# Side-chain changes in an antibody Fv designed against an ABM domain

The target is an ABM domain-containing protein from Gelatoporiaceae.

Target sequence: MSLIIEVARIPSSEAYRKDPSIINPALEILAKAKGVQGVFTGIQVEDKTTLYLVVVWESLDAHKAAIENADASSKFREIITQAGSGAPLIYRIPFKPNPIPQLHAPITEFAFFTLLEGKQPEDIRAILAPMVVGQVTIPDGTHGASFGQTVEREDVFCFLIGWDTVEIHEKGKAENEKLKEFISRLADVVHREPRHVPLTEFKL

Starting Fv, numbered sequentially along each chain: VH: EVKLLESGPGLVAPSESLSITCTISGFSLTDNDVSWIRQPPGKGLEWLGVIYGNGNTAFNSLFKSRLSITRDNSKSQVFLEMDSLQTDDTAMYYCAKVVFFIALKYWGQGTSVTVSS VL: EIVMTQSPKFMSTSIGDRVNITCKATQNVGNVVTWYQQKPGQSPQALIFLTTLRLTGVPARFTGSGSGTDFTLTINNVKSEDLADYFCLQLSFRSLTFGSGTKLEIK

Co-folded model of the target and the binder:
Amino acid sequence: MSLIIEVARIPSSEAYRKDPSIINPALEILAKAKGVQGVFTGIQVEDKTTLYLVVVWESLDAHKAAIENADASSKFREIITQAGSGAPLIYRIPFKPNPIPQLHAPITEFAFFTLLEGKQPEDIRAILAPMVVGQVTIPDGTHGASFGQTVEREDVFCFLIGWDTVEIHEKGKAENEKLKEFISRLADVVHREPRHVPLTEFKL
Amino acid sequence: EVKLLESGPGLVAPSESLSITCTISGFSLTDNDVSWIRQPPGKGLEWLGVIYGNGNTAFNSLFKSRLSITRDNSKSQVFLEMDSLQTDDTAMYYCAKVVFFIALKYWGQGTSVTVSS
Amino acid sequence: EIVMTQSPKFMSTSIGDRVNITCKATQNVGNVVTWYQQKPGQSPQALIFLTTLRLTGVPARFTGSGSGTDFTLTINNVKSEDLADYFCLQLSFRSLTFGSGTKLEIK
């Protein structure tokens, strides 16, 4: 059974940033939905405004069925729109290997990679696959990595890394020659959009 | 099974008012949003407005001054009212159930309204 | 206010062809975009929601892509029953905006 991670990036409202609990009834609706195995939220560190709503679905089919047949959609919409000030950007990603450890990390990095013109999905897989299988040294203080191609765009991948802190990540980039080489190889193939989010799991 | 059915007057004189009823079954009006859409003959779709589950409404700014959307939850009915009709208001009028992130999944069959003297 | 502009306005194609219909938004709408098919004399029917996800019962030859301001509906291996008008739709919290429409004719 292949998990699908739904990552919704939402420009957050001032009301949400003042009191994140205003959307808890909507998170409860998600957590109770058939096929949902986890619900996470957090604010992006870089801009302190972008809300990440992350939903773990047991499969893409479960996600489609839940959305197609949603019954209490007005209540969910009413509540969740209080969190947003603009249009959400939503990706569905079948991460490999299992992304759950990264979602539970103190800091979750969502690095969106968009292929440069003339590059192919195989070019990015060749770089990312060794990283997730441990053939490339990742700094101490990580909680593993995973990646996947987005359902929405063949040219967009997400690389997911769990960190103990953002400081450990920045220090690793400055001091690790193999990590520097990895980043340099990525720059030849993709435009990188790394974002860091301290996720909290919503528990019923 | 979700169903929507529009019922309207068919023919309306210019400057008069239009009233269309959308009768629904298979879902609750207090849990769901209902939109009104029209389609002039041979032309595209125009969103008119919505009534939300909580009873609040929102309207297309082009029509806002002439539109009212109300409902009777006990009768499972939504009402569209439009004032000051002109011949270019001739269209097929639809109601549709909004499903979050799909927008308008379930549509009525439509009711034809002709504005003519 | 968001305007959704489709192109082409009209297309005449042959059975078996591949067709691309585009929809451009005047501002970033994320990727909450739905594509509709309206066959002659019928109500619109949703084909694809959230830019890429086919509704149950929609043939695999219909695919959707895009994000931000640019969205595409692709029909592969066009069939005679695909004769219809096609519309994109974006959802905002308080309003919906339909695209200008594309009429697809089959030779």

All structures and changes in binding described here are predictions from a computational model that assesses the interface, and none has been measured.

## 1. VH D33->S / VL L53->H / VL F93->Q

With VH D33->S / VL L53->H / VL F93->Q, the Fv is a far poorer predicted binder than the starting sequence, which remains the working design. In that design, VH D33 in CDR-H1 hydrogen-bonds to target S74 and forms a salt bridge with target R77, both on one helix. VL L53 rests against target R92, and VL F93 against target T81 and G84. The changes remove a charge and make two hydrophobic side chains polar. The variant has no reliable bound structure, and the loss cannot be assigned to any single change.

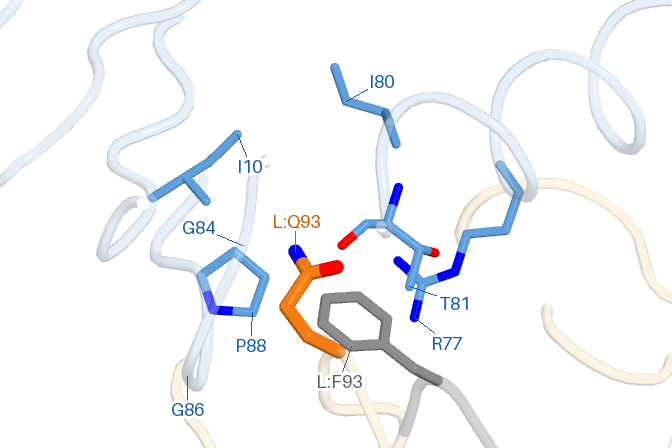
VL F93->Q near target T81, G84 and P88, with the old side chain in gray, the new one in orange and target residues in blue. Throughout, dashed lines are the polar contacts of just the one model drawn; the description keeps to bonds found in a majority of the models.

## 2. VH D33->F

VH D33->F alone is computed to be strongly unfavorable. Phenylalanine can offer neither a hydrogen bond to target S74 nor a countercharge to target R77, and the model finds no dependable placement for the Fv. Lost polar pairing and added bulk could both contribute.

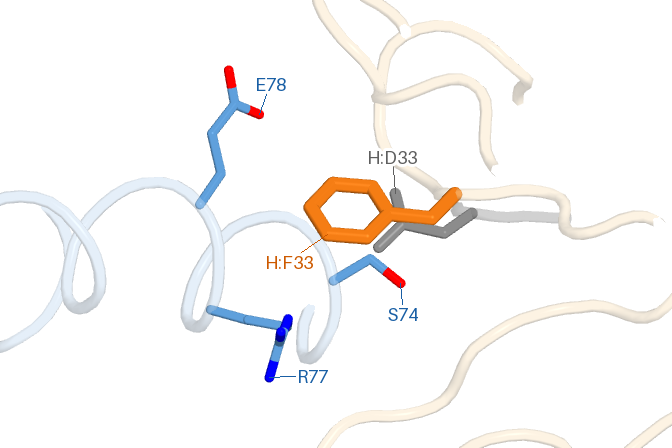
VH D33->F beside target S74, R77 and E78.

## 3. VH I102->A / VL G30->R / VL L55->F

The combination VH I102->A / VL G30->R / VL L55->F gives a much poorer predicted binder. VH I102 in CDR-H3 covers target I67 and E68 on a second helix, and VL L55 also leans on target E68. VL G30 only grazes target A87, P88 and L89. Alanine may leave a gap while phenylalanine and arginine crowd their sites, but the bound structure is too uncertain to tell.

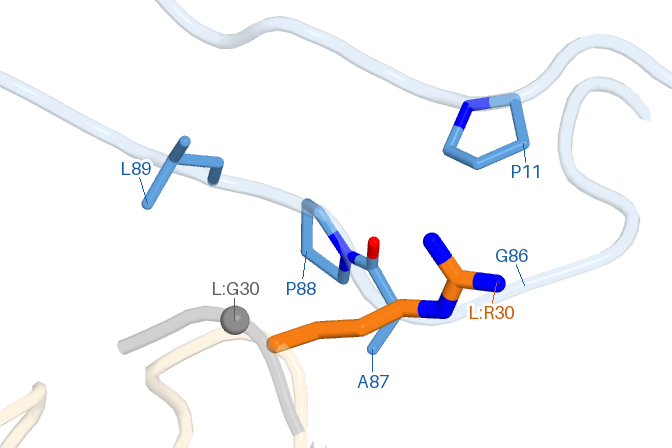
VL G30->R near target A87, P88 and L89, with the variant superimposed on the working design's pose.

## 4. VH Y52->F / VH G53->L / VH K105->T

VH Y52->F / VH G53->L / VH K105->T is computed to be highly unfavorable. In the working design, VH Y52 in CDR-H2 lies against target R77, the backbone of VH G53 hydrogen-bonds to target S74, and VH K105 engages both the backbone and the carboxylate of target E68. The variant drops a hydroxyl, adds bulk where the backbone approaches the target closely, and removes a positive charge. It yields no trustworthy complex in which to separate these effects.

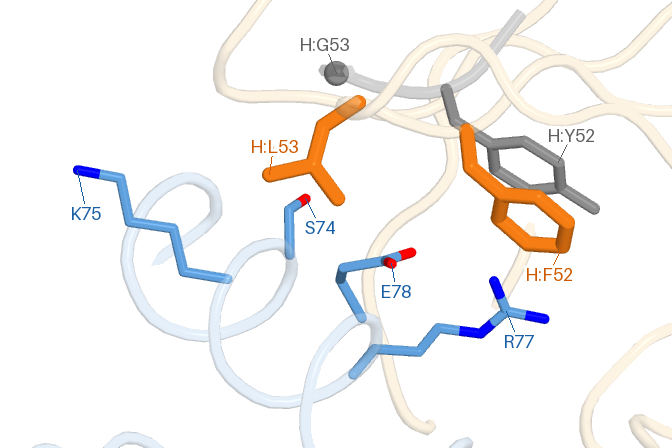
VH G53->L and VH Y52->F near target S74, R77 and E78.

## 5. VH I102->K

On its own, VH I102->K makes a far poorer predicted binder. Lysine might seem a good partner for target E68, yet the Fv loses its well-defined placement. The original isoleucine also covers target I67, which suggests that this position needs a compact hydrophobic surface more than a complementary charge.

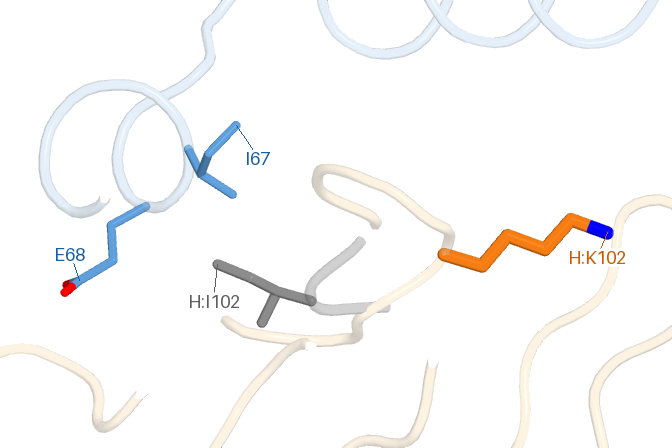
VH I102->K beside target I67 and E68, overlaid on the working design's pose.

## 6. VH V99->R / VH I102->P / VL F93->V

The model finds VH V99->R / VH I102->P / VL F93->V strongly unfavorable. VH V99 makes only glancing contact with target I67, E68, A70 and S73, and arginine may not fit there. Proline could reshape CDR-H3 where VH I102 meets the target, while valine in CDR-L3 has less reach toward target T81 and G84. These explanations remain tentative because no convincing complex forms.

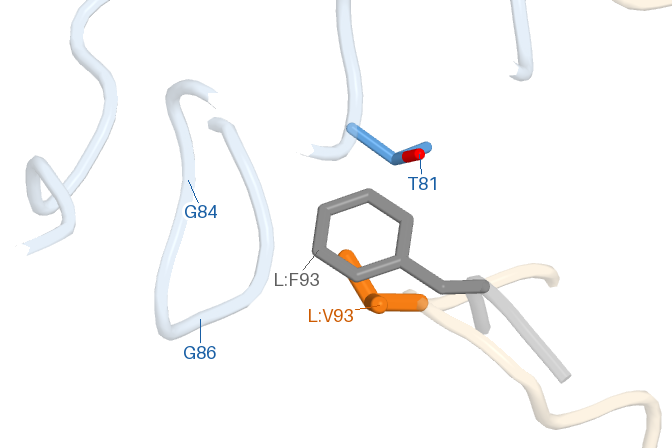
VL F93->V near target T81, G84 and G86, shown on the working design's pose.

## 7. VH D33->P / VH F100->L / VL T56->N

A much poorer predicted binder results from VH D33->P / VH F100->L / VL T56->N. Besides removing the aspartate, these changes take away the VH F100 ring that sits against target S73 and F76. They also alter VL T56, which hydrogen-bonds to target E68 through both backbone and side chain. Leucine stays hydrophobic and asparagine stays polar, but the binding mode is unresolved and neither can be judged separately.

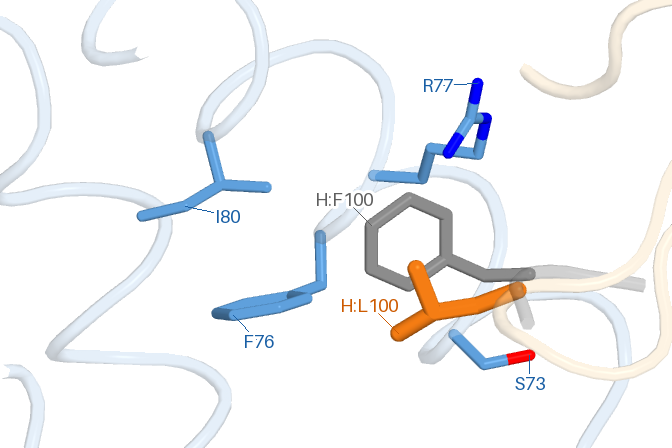
VH F100->L among target S73, F76, R77 and I80.

## 8. VH D33->S / VH V98->Y / VL L55->V

VH D33->S / VH V98->Y / VL L55->V is computed to be very unfavorable, and the position of the Fv becomes uncertain. Serine cannot replace the salt bridge to target R77. VH V98 hydrogen-bonds to target S73 through its backbone, so a large tyrosine could displace an existing contact. Valine shortens the VL side chain that meets target E68. Any of these could contribute.

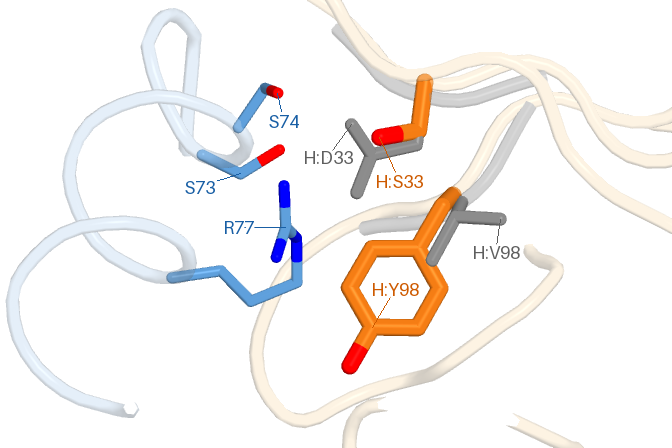
VH D33->S and VH V98->Y near target S73, S74 and R77, superimposed on the working design's pose.

## 9. VL N31->K

The single change VL N31->K produces a far poorer predicted binder. This CDR-L1 asparagine lies against L89 and I90 on a target strand and hydrogen-bonds to the backbone of target I90. A short amide is well suited to pairing with an exposed strand backbone. The longer, charged lysine probably cannot reproduce that geometry, and no reliable alternative arrangement appears.

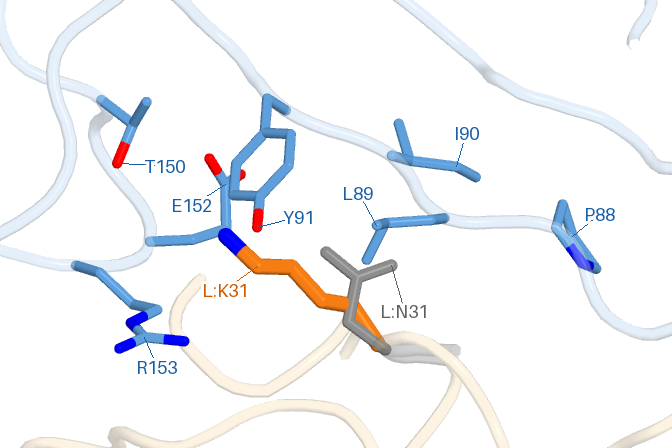
VL N31->K near target L89, I90 and R153, overlaid on the working design's pose.

## 10. VH D33->T

VH D33->T is computed to be strongly unfavorable and leaves the complex poorly defined. Threonine is close to aspartate in size and could in principle hydrogen-bond to target S74. Excess bulk therefore seems an insufficient explanation at this position, and the missing negative charge opposite target R77 is a likelier one.

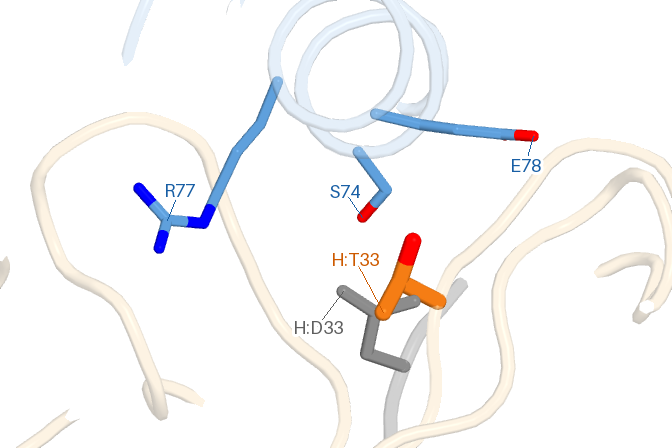
VH D33->T facing target S74, R77 and E78.

## 11. VH D33->G / VH K105->R / VL N31->K

Carrying VH D33->G / VH K105->R / VL N31->K, the Fv is a much poorer predicted binder. Glycine removes the side chain serving target S74 and R77, and the lysine replaces the amide paired with target I90, a change already costly alone. Arginine preserves the positive charge near target E68, but with no credible complex and such damaging companions its own effect is unknown.

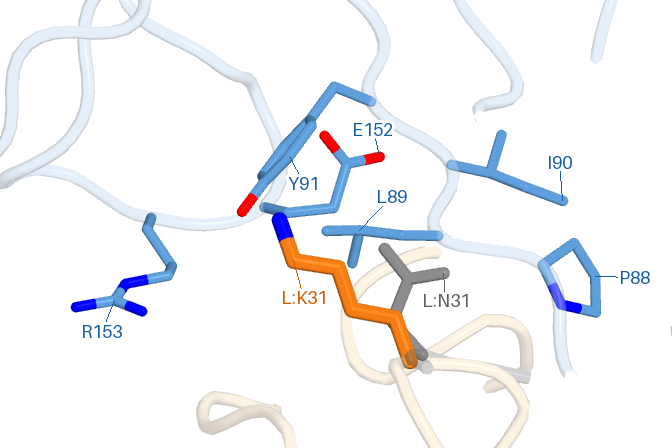
VL N31->K beside target P88, L89 and I90, with the variant placed on the working design's pose.

## 12. VL G30->L / VL T52->Y / VL L55->N

The set VL G30->L / VL T52->Y / VL L55->N is computed to be highly unfavorable. Leucine adds bulk where glycine skims target A87 to L89, tyrosine enlarges a CDR-L2 residue already touching target E152, and asparagine replaces the nonpolar contact with target E68. Crowding or lost packing is plausible, though the model settles on no structure that would distinguish them.

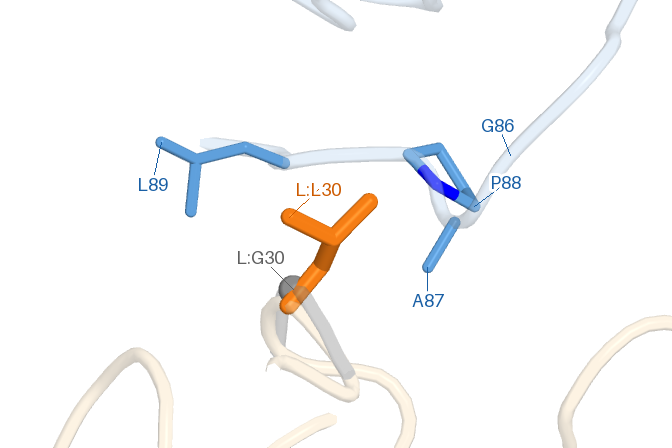
VL G30->L near target A87, P88 and L89, shown on the working design's pose.

## 13. VH D33->P

Taken alone, VH D33->P gives a far poorer predicted binder with no dependable binding mode. Proline cannot make the side-chain bonds to target S74 and R77, and it constrains the loop. It would thus be enough to explain trial 7. Every replacement tried here lacks the carboxylate, which points to that group as the requirement.

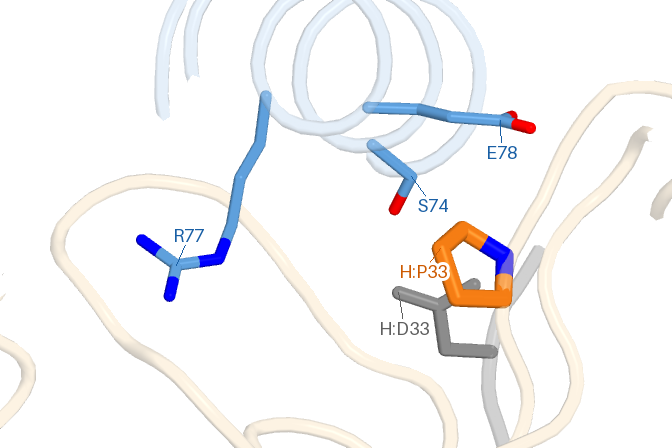
VH D33->P next to target S74, R77 and E78.

## 14. VH Y106->T / VL N31->F / VL F49->R

For VH Y106->T / VL N31->F / VL F49->R, the computed effect is strongly unfavorable, and the starting sequence is still the working design. VH Y106 only brushes target E68, whereas the framework residue VL F49 covers target I67 and E68. Arginine there puts a charge on the same patch as the lysine of trial 5. Phenylalanine at VL 31 cannot form the side-chain hydrogen bond to target I90. The complex is too uncertain to apportion the loss.

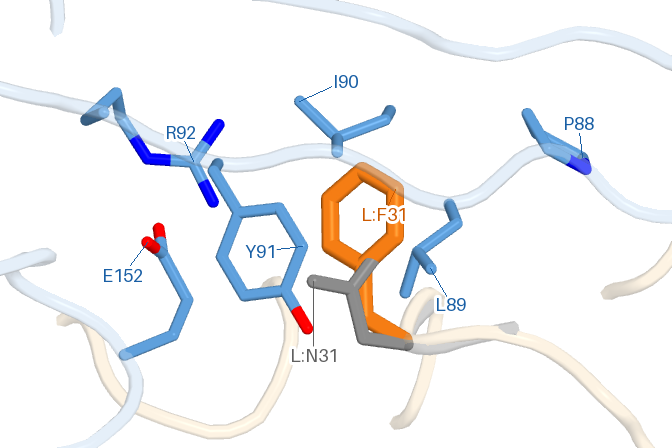
VL N31->F near target L89, I90 and R92, superimposed on the working design's pose.

## 15. VH Y52->F

VH Y52->F alone is a better predicted binder and becomes the working design. The ring still lies against target R77, so the hydroxyl appears dispensable. Elsewhere, VH D31 gains a backbone hydrogen bond with target S73, while VH N32 loses its bond to the backbone of target D71 and VH K105 loses its salt bridge with target E68. This exchange does not clearly explain the gain. The result does suggest that the loss in trial 4 arose from VH G53->L, VH K105->T or both.

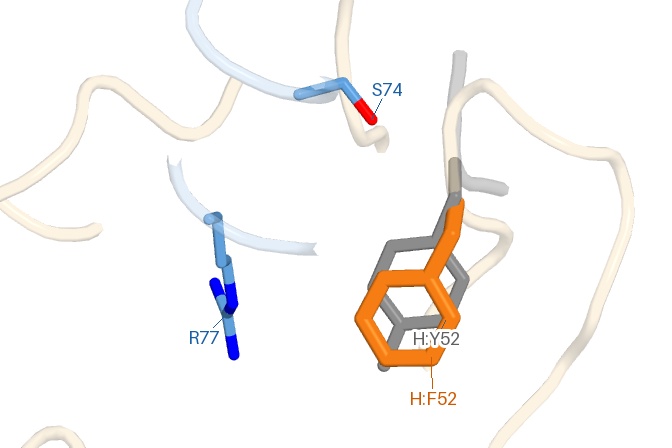
VH Y52->F beside target S74 and R77.

## 16. VH F52->W / VH F101->L / VL F93->H

Applied to the new working design, VH F52->W / VH F101->L / VL F93->H is computed to be favorable, and all three changes are kept. Tryptophan maintains the contact with target R77, and its broad, electron-rich ring may suit the arginine well. VH L101 keeps the phenylalanine's contact with target I67 but no longer reaches target I90. VL H93 gives up target I10 and P88, retains T81 and G84, and adds S85 and G86, a loop whose polar groups may suit an imidazole.

In addition, VH D33 now packs against target R77 and VL V32 against target P88, while VL F49 loses contact with target K64. No trial isolates these changes, so the gain belongs to the set.

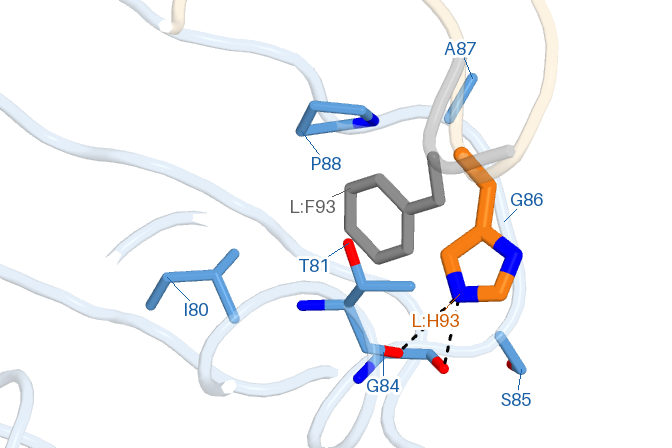
VL F93->H alongside target T81, G84, S85 and G86.

## The resulting design

The design from trial 16 is the best overall. It differs from the start by VH Y52->W / VH F101->L / VL F93->H and is a far better predicted binder, with a confidently modelled interface.

Final sequence: VH: EVKLLESGPGLVAPSESLSITCTISGFSLTDNDVSWIRQPPGKGLEWLGVIWGNGNTAFNSLFKSRLSITRDNSKSQVFLEMDSLQTDDTAMYYCAKVVFLIALKYWGQGTSVTVSS VL: EIVMTQSPKFMSTSIGDRVNITCKATQNVGNVVTWYQQKPGQSPQALIFLTTLRLTGVPARFTGSGSGTDFTLTINNVKSEDLADYFCLQLSHRSLTFGSGTKLEIK

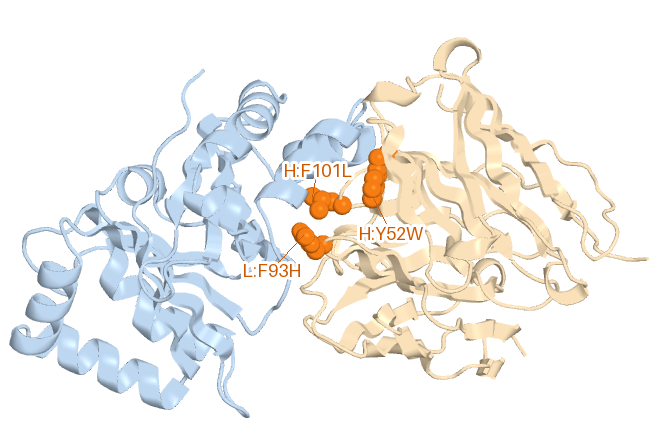
The whole final complex, with the target in pale blue, the binder in pale orange and the side chains that differ from the start as orange spheres.

## What the target wants from a binder

On the target helix bearing S74 and R77, the predictions favor aspartate at VH 33 for a hydrogen bond and salt bridge, together with an aromatic ring at VH 52. Phenylalanine is preferred to tyrosine there, and tryptophan appears in the best combination. VH F100 covers target F76, R77 and I80, while the backbones of VH D31 and VH G53 bond to the same helix.

At target I67 and E68, the favored surface is mainly hydrophobic, built from VH L101, VH I102, VL F49 and VL L55, with hydrogen bonds from VH K105 and VL T56. The target strand at L89 and I90 is best met by the short amide of VL N31. The target loop from G84 to G86 accommodates histidine at VL 93, although the evidence comes only from a combination.

The clearest things to avoid, each supported by single changes, are removing the VH 33 carboxylate and placing lysine at VH 102 or VL 31. Larger residues at VH G53 and VL G30 also appear only in much poorer predicted binders, but always with other changes, so that warning is less certain.